# Tuning a minibinder against ribonuclease HI

A surface that mixes an exposed strand, hydrophobic patches and charges of both signs poses an awkward chemical problem. A binder has to cover the greasy parts while giving each polar group it buries a substitute for the water it loses. The surface here belongs to ribonuclease HI from Methanomicrobiales, and the design is a 65-residue minibinder. All structures and binding outcomes below come from prediction, not measurement.

Target sequence: MSPVLETDGHEDWQVMRGMVLHGYTDGASRGNPGQAACACVLVDTDGKVVATVARVIGIRTNNEAEYQAVIDALNTAGALSATRITVCSDSQLVVRQLRGEYRVRKAHLLELHARVKDLERQFLSVEYRSVGRSDPWIRMADRLCNEALDSANT

Starting binder: QLPGVPISLAGFSPAERRLIRLRILLLIAEDAALQAAYAASISDDDGSSSSSRRDDDDDADDDPQ

This is the structural model for those sequences.
């Protein structure tokens, strides 16, 4: 009999219910293009934040940063073994492009868009939703972006 | 500088956080490598496409800003 059995309960989180998440994303740049960051806030169905990721991403346009935030949200959700994710963004353009309602024409956006579509394949479902800037989780993602940019500039 | 990537995880054991953090950092590194390879392929395609790359194209098409 192994004492390790009493400490194994944490592994069940990956198997229990195929976690369902909302990913709130923000991309920011100081200039367009300019020094940029992206952030995502992953929230479970109980409204609890389960993960955040934020980072600087070099010189990017606003739309590139927004796409990178979506990529990071999907990668983070995948690392958490989520099976369903709703990505929430205040970028109407990016949401409509990912929903197939707007054409993607620029090469860098096409590449990022294609990467998002590849990442979608690991999930049972992926939805994209436009949300307002006053959404509290969008505001948290925005704050994380600004903190990342402020730290990089010092 | 990947060590400076703020990652916060809630509701996980220390062992789970270590594994999940590693997975996230590896995925970030893979993404950076893919982007670097793409940037290199643009530079190599016609021997110099620096004349119009990245300056104003991503925000000008369907993005009313």
């Amino acid at each position: 009999m192994s004492p390790v059995l009493e400490t194994d309960g944490h592994e069940d989180w990956q198997v229990m219910r195929g976690m369902v998440l909302h990913g709130y994303t923000d991309g920011a740049s100081r200039g367009n293009p300019g020094q940029a960051a992206c952030a995502c806030v992953l929230v479970d169905t109980d409204g609890k934040v389960v993960a955040t990721v934020a980072r600087v991403i070099g010189i990017r346009t606003n739309n590139e940063a927004e796409y990178q935030a979506v990529i990071d949200a999907l990668n983070t959700a995948g690392a958490l073994s989520a099976t369903r994710i709703t990505v929430c963004s205040d970028s109407q353009l990016v949401v409509r492009q990912l929903r197939g309602e707007y054409r993607v024409r620029k090469a860098h956006l096409l590449e990022l868009h294609a990467r998002v579509k590849d990442l979608e394949r690991q999930f049972l479902s992926v939805e994209y939703r436009s949300v307002g800037r006053s959404d509290p989780w969008i505001r948290m993602a925005d704050r994380l972006c600004n903190e990342a940019l402020d730290s990089a500039n010092t | 500088q990947l060590p400076g990537v703020p990652i916060s995880l809630a509701g996980f054991s220390p062992a789970e956080r270590r594994l999940i953090r590693l997975r996230i950092l590896l995925l970030i590194a893979e993404d950076a490598a893919l982007q670097a390879a793409y940037a290199a392929s643009i530079s190599d395609d016609d021997g110099s496409s620096s004349s119009s790359r990245r300056d104003d194209d991503d925000d000008a098409d369907d993005d009313p800003q």

At the start, binder residues 5 to 10 form a strand whose backbone pairs with target V50, T52 and A54. Binder F12 and I20 rest against target L80, and the binder's helix continues across the surface, with I24 on target V53 and T76 and L27 on target N75. Farther along, binder D31 meets target Q68 and R115, and binder Y38 reaches target E111. A long, acidic tail follows.

Each trial makes swaps in the parent sequence, meaning the best design so far. Swap positions always refer to the binder.

Trial 1. The mutant with D to P at position 31 and D to E at position 55 should bind the target far less avidly than the parent sequence. Binder D31 had hydrogen-bonded to target Q68 and formed a salt bridge with target R115, whereas D55 in the tail had no stable partner. The variant cannot be placed reliably on the target. Proline is the likelier culprit, since it removes the charge and tends to break helices, but the swaps are not tested separately. Both are discarded.

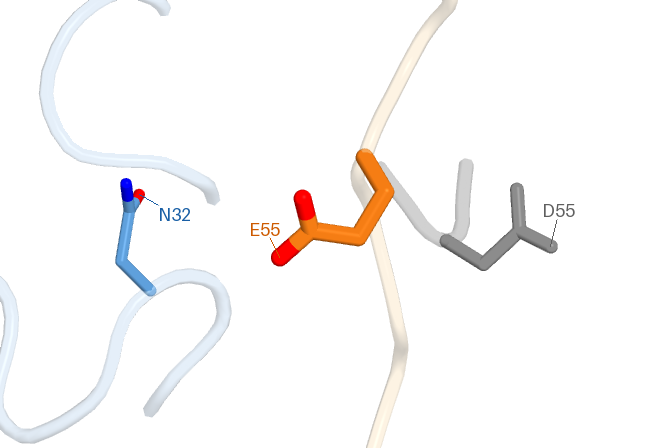
D to E at position 55 near target N32, with the variant overlaid on the earlier pose and, as in all close-ups, the old side chain gray, the new one orange and target residues blue. Dashes in these pictures mark polar contacts in a single prediction; a bond that most other predictions lack is treated as absent in the text.

Trial 2. For this binder, D to E at position 58 with D to N at position 61 is predicted to be binding-neutral. Both tail residues had only grazed the target. In a shifted pose, binder E58 remains peripheral, while N61 trades a faint contact with target R105 for a hydrogen bond to the backbone of target R103. Such a bond may only just repay the cost of ordering a flexible tail. The parent sequence stays.

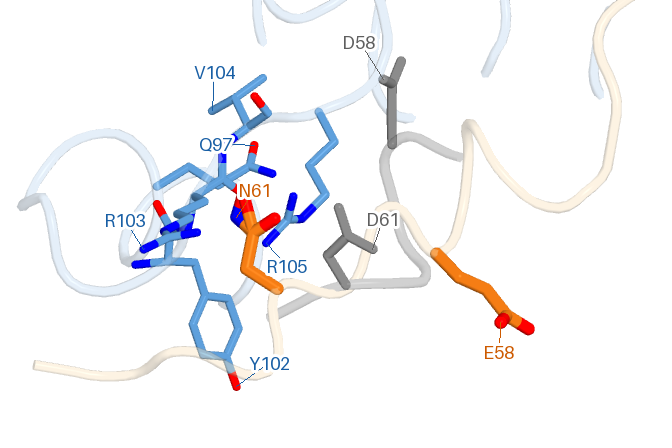
D to E at position 58 and D to N at position 61 beside target Q97, Y102, R103, V104 and R105, with the old binder overlaid on the new pose.

Trial 3. With P to D at position 6 and D to E at position 63, binding to the target rises, per the model. In the binder's strand, D6 keeps the backbone hydrogen bond that proline made with target A54. In the tail, D63 had rested on target L93, whereas E63 only brushes target R133, and the pose moves. These contacts do not explain the gain. Proline generally suits strands poorly, so its removal may help, but neither swap can be credited alone. Both enter the parent sequence.

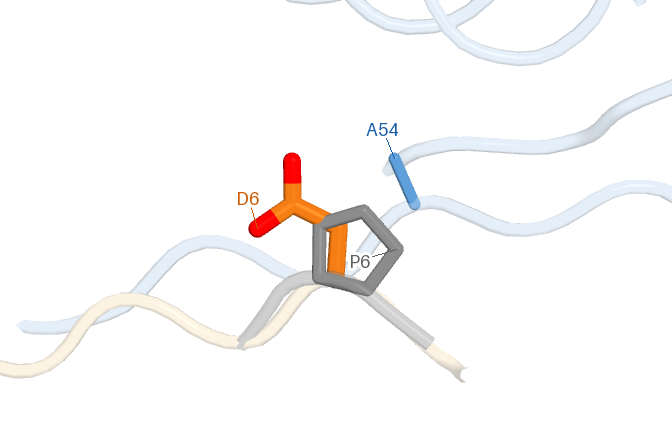
P to D at position 6 beside target A54.

Trial 4. Computationally, the binder carrying I to F at position 24 and D to N at position 31 compares very unfavorably with the parent sequence. Binder I24 had nestled against target V53 and T76, and D31 had paired with target R115. No trustworthy arrangement emerges for the variant. The ring may be too bulky for its site, and asparagine keeps aspartate's shape without its charge. Together with trial 1, this suggests that the acid at position 31 matters, although a second swap clouds each case. Neither swap is kept.

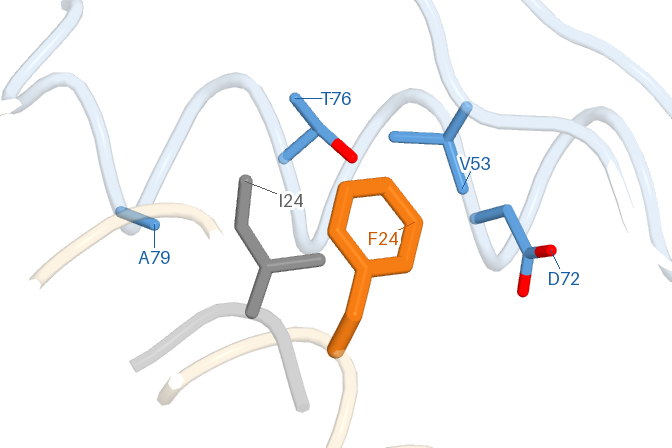
I to F at position 24 among target V53, D72, T76 and A79, with the variant overlaid on the earlier pose.

Trial 5. Carrying Y to F at position 38 and A to R at position 39, the binder is essentially unchanged in predicted binding. On the binder's helix, Y38 had leaned on target E111, and F38 also reaches target A107 and H108. Position 39, previously unengaged, now forms a salt bridge with target E64 but presses against the positive target R60, so attraction and repulsion may cancel. The pose shifts, and binder I42 meets target H108. The parent sequence stands.

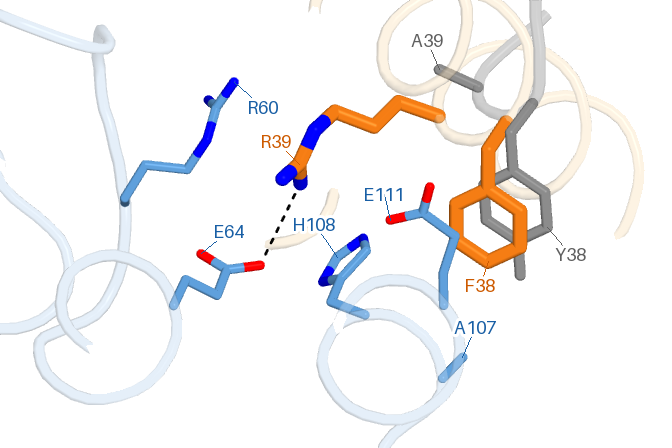
Y to F at position 38 and A to R at position 39 with target R60, E64, A107, H108 and E111.

Trial 6. The mutant with A to S at position 10 and E to Q at position 16 should bind about as well as the parent sequence. Serine keeps alanine's backbone bond to target V50, an interaction that needs no particular side chain. Helix position 16 has no lasting contact either in the current parent or in the variant. Binder F12 picks up target V50 as the pose adjusts, without evident benefit, and the swaps are dropped.

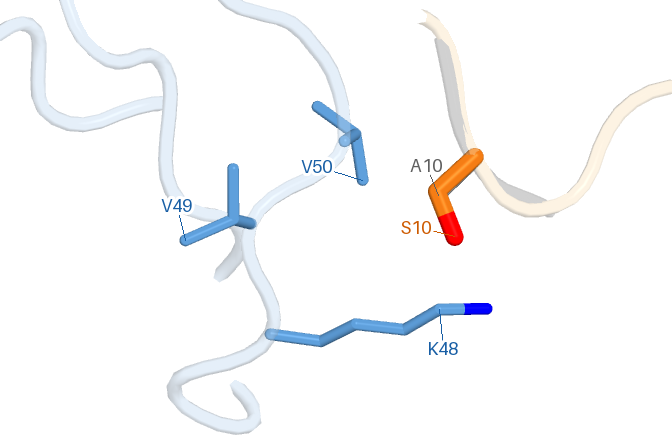
A to S at position 10 beside target K48, V49 and V50.

Trial 7. For this binder, Y to F at position 38 with A to E at position 60 is binding-neutral in the model. The pose moves, and the ring again extends its contact from target E111 to target A107 and H108. Tail position 60 finds no steady partner before or after. As in trial 5, the tyrosine hydroxyl appears dispensable. The parent sequence is retained.

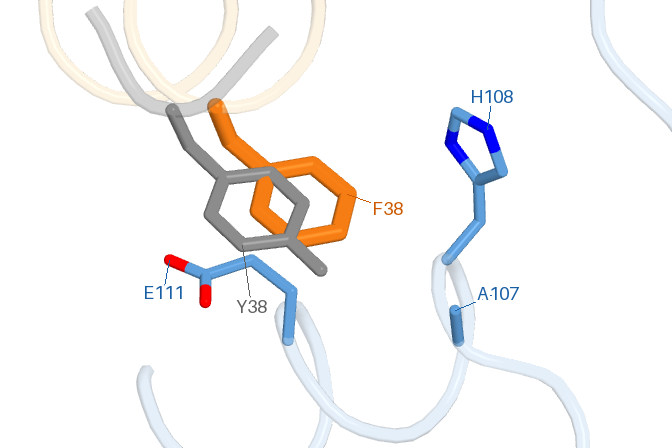
Y to F at position 38 with target A107, H108 and E111.

Trial 8. With L to A at position 2 and Y to H at position 38, modelled binding holds steady. Position 2, in the binder's opening loop, is unengaged either way. In an altered pose, binder H38 lies against target E111 as tyrosine did and adds a hydrogen bond to it. That bond may merely replace one that the glutamate makes with water. Neither swap is carried forward.

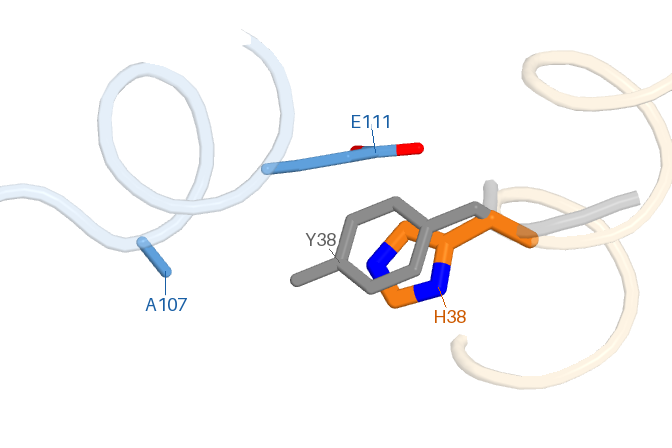
Y to H at position 38 beside target A107 and E111.

Trial 9. Computationally, the binder carrying S to T at position 8 and E to Q at position 16 binds comparably to the parent sequence. Threonine preserves serine's backbone pairing with target T52 and gains a further hydrogen bond to that residue, while position 16 again lacks a partner. Although branched side chains such as threonine generally suit strands, serine seems adequate here, and the parent sequence stays.

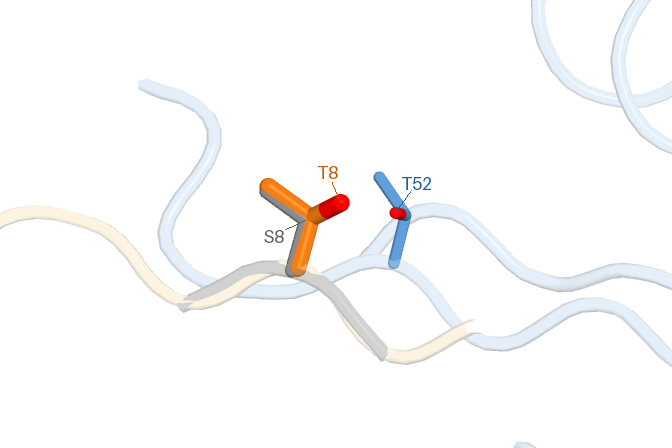
S to T at position 8 beside target T52.

Trial 10. Carrying L to E at position 2 and L to I at position 19, the binder is expected to match the parent sequence in binding. Neither the loop position nor the helix position holds a stable target contact before or after, though the pose shifts. This probably explains why even a new charge is tolerated. The swaps are set aside.

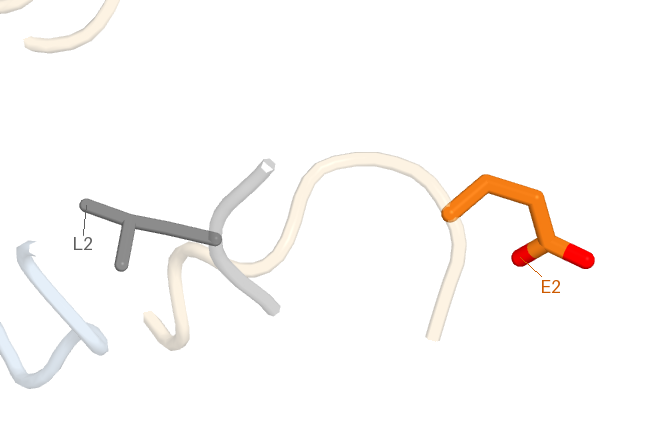
L to E at position 2, with the old binder overlaid on the new pose and no target residue near enough to draw.

Trial 11. The mutant with R to L at position 53 and D to S at position 61 should bind much as the parent sequence does. Binder L53 skims target K106, where arginine had no regular partner, and S61 loses aspartate's faint contacts with target N62, N63 and L93. In the new pose, binder R54 forms a salt bridge with target E64. The tail seems able to exchange contacts with little net effect. Neither swap is kept.

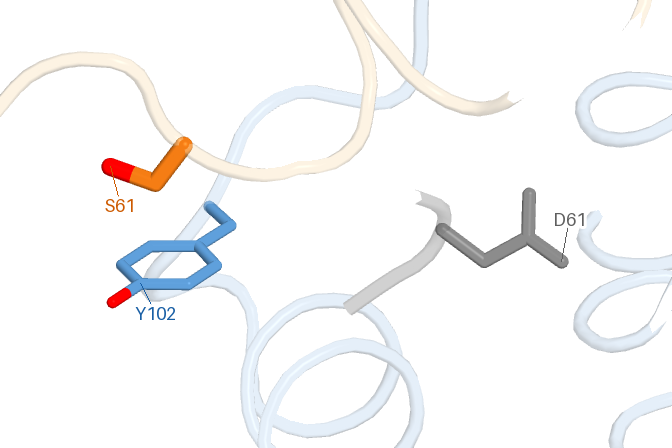
D to S at position 61 near target Y102, with the old binder overlaid on the new pose.

Trial 12. For this binder, D to E at position 31 with L to R at position 34 is predicted to help binding. Binder E31 retains the salt bridge to target R115, and now also lies against target I71 and hydrogen-bonds to target N75. Glutamate's extra methylene plausibly supplies reach while preserving the charge. Binder R34 sits more fully against target R115 than leucine did, despite bringing like charges together. As the pose shifts, binder G4 gains a backbone bond with target V56 and binder Y38 meets target H108, while binder I24 leaves target T76 and binder Q35 loses its bond to target Q68. The gain cannot be divided between the swaps, and both join the parent sequence.

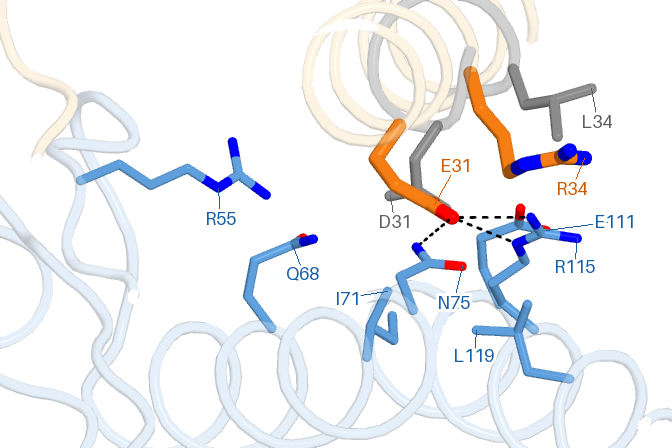
D to E at position 31 and L to R at position 34 among target R55, Q68, I71, N75, E111, R115 and L119.

Trial 13. With S to T at position 8 and D to N at position 62, binding stays level with the new parent sequence, per the model. Binder T8 again supplements its backbone pairing with a further bond to target T52. In the tail, N62 loosens the contact that aspartate had with target Y102. Elsewhere, binder R23 bonds to the backbone of target A79, and binder E63 pairs with target R105. These additions bring no clear advantage, and the swaps are dropped.

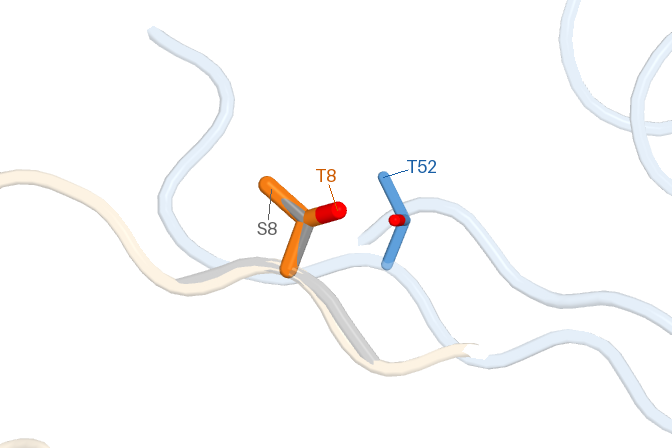
S to T at position 8 next to target T52.

Trial 14. Computationally, the binder carrying F to L at position 12 and R to Y at position 54 binds on a par with the parent sequence. Binder F12 had rested on target L80, which the smaller leucine hardly reaches. Binder R54 had touched target T61, paired with target E64 and hydrogen-bonded to target H108, whereas tyrosine only brushes target P33 in a shifted pose. These loop contacts apparently contribute less than their appearance suggests. The parent sequence stands.

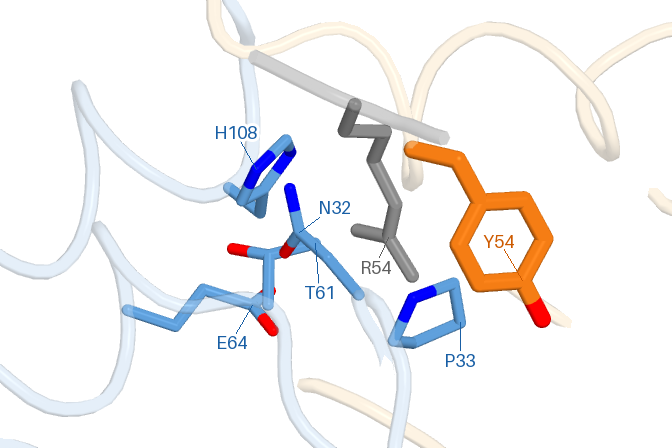
R to Y at position 54 with target N32, P33, T61, E64 and H108.

Trial 15. Carrying S to T at position 8 and A to S at position 10, the binder is about unchanged in computed binding. The backbone bonds to target T52 and V50 persist, which fits a strand held mainly through its main chain. In the tail, R53 gains a salt bridge with target E64 and contact with target H108, but approaches the like charge of target R60. Neither swap is adopted.

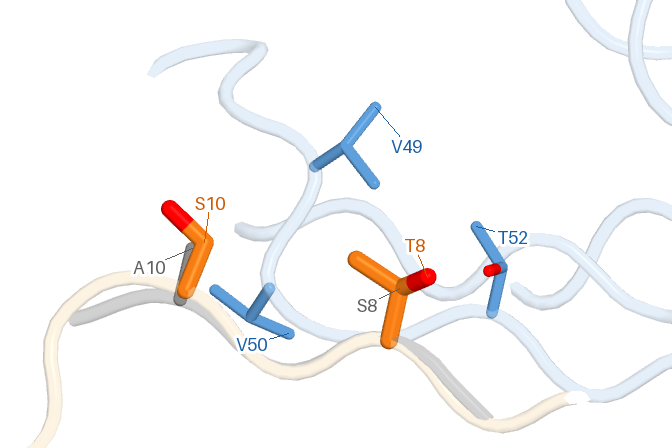
S to T at position 8 and A to S at position 10 beside target V49, V50 and T52.

Trial 16. The mutant with L to Y at position 27 and D to I at position 62 should bind about as avidly as the parent sequence. Binder L27 had lain against target N75. Tyrosine covers target D72 and T76 as well, hydrogen-bonding to the backbone of the former and also to the latter. Tail position 62 gives up target Y102 for a glancing contact with target R105. Elsewhere, binder F12, R23 and I24 gain contacts, while binder I7 loses target V53. Gains and losses may offset each other, and the parent sequence stays.

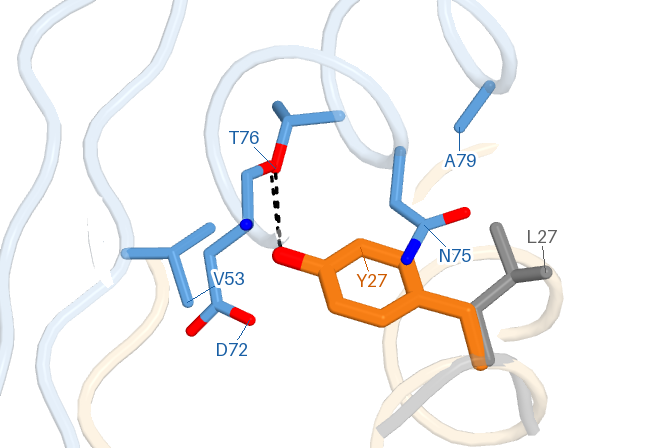
L to Y at position 27 among target V53, D72, N75, T76 and A79.

Trial 17. For this binder, S to T at position 8 with L to D at position 27 is expected to be binding-neutral. The strand keeps its backbone bond to target T52, aspartate rests on target N75 as leucine did, and binder I24 regains target V53. Since leucine, tyrosine and aspartate all fare similarly, position 27 is probably partly exposed to water. The swaps are not kept.

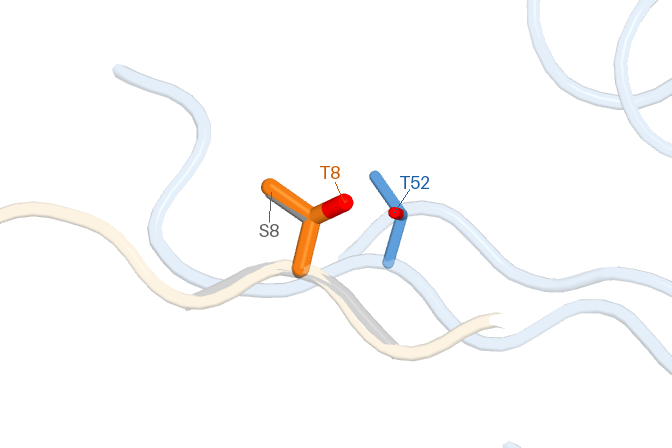
S to T at position 8 alongside target T52.

The best design overall is the one from trial 12, which is predicted to bind far better than the starting binder. It carries P to D at position 6, D to E at position 31, L to R at position 34 and D to E at position 63.

Final binder: QLPGVDISLAGFSPAERRLIRLRILLLIAEEAARQAAYAASISDDDGSSSSSRRDDDDDADDEPQ

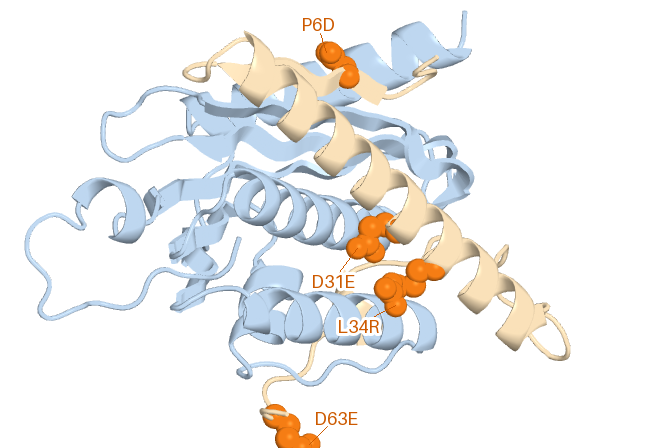
The whole final complex, with the target pale blue, the binder pale orange and side chains that differ from the start shown as orange spheres.

Against this target, the predictions favor a binder that pairs a strand with the target's own and lays a helix beside it. Binder positions 4, 6, 8 and 10 supply backbone bonds to target V56, A54, T52 and V50, and small side chains serve about equally at positions 8 and 10. Hydrophobic binder residues V5, I7 and L9 cover target R55, V53 and A51, while binder I20 and I28 meet target L80 and R55, although none of these is varied.

On the helix, the clearest preference is for an acid at position 31 facing target R115, with glutamate accompanied by arginine at position 34 faring best. Position 38 accepts tyrosine, phenylalanine or histidine against target E111, and position 27 tolerates very different side chains. Extra hydrogen bonds and tail salt bridges offer no dependable gain in predicted binding. The swaps to avoid are proline or a neutral amide at position 31 and possibly a bulky ring at position 24, bearing in mind that each is seen only as part of a pair.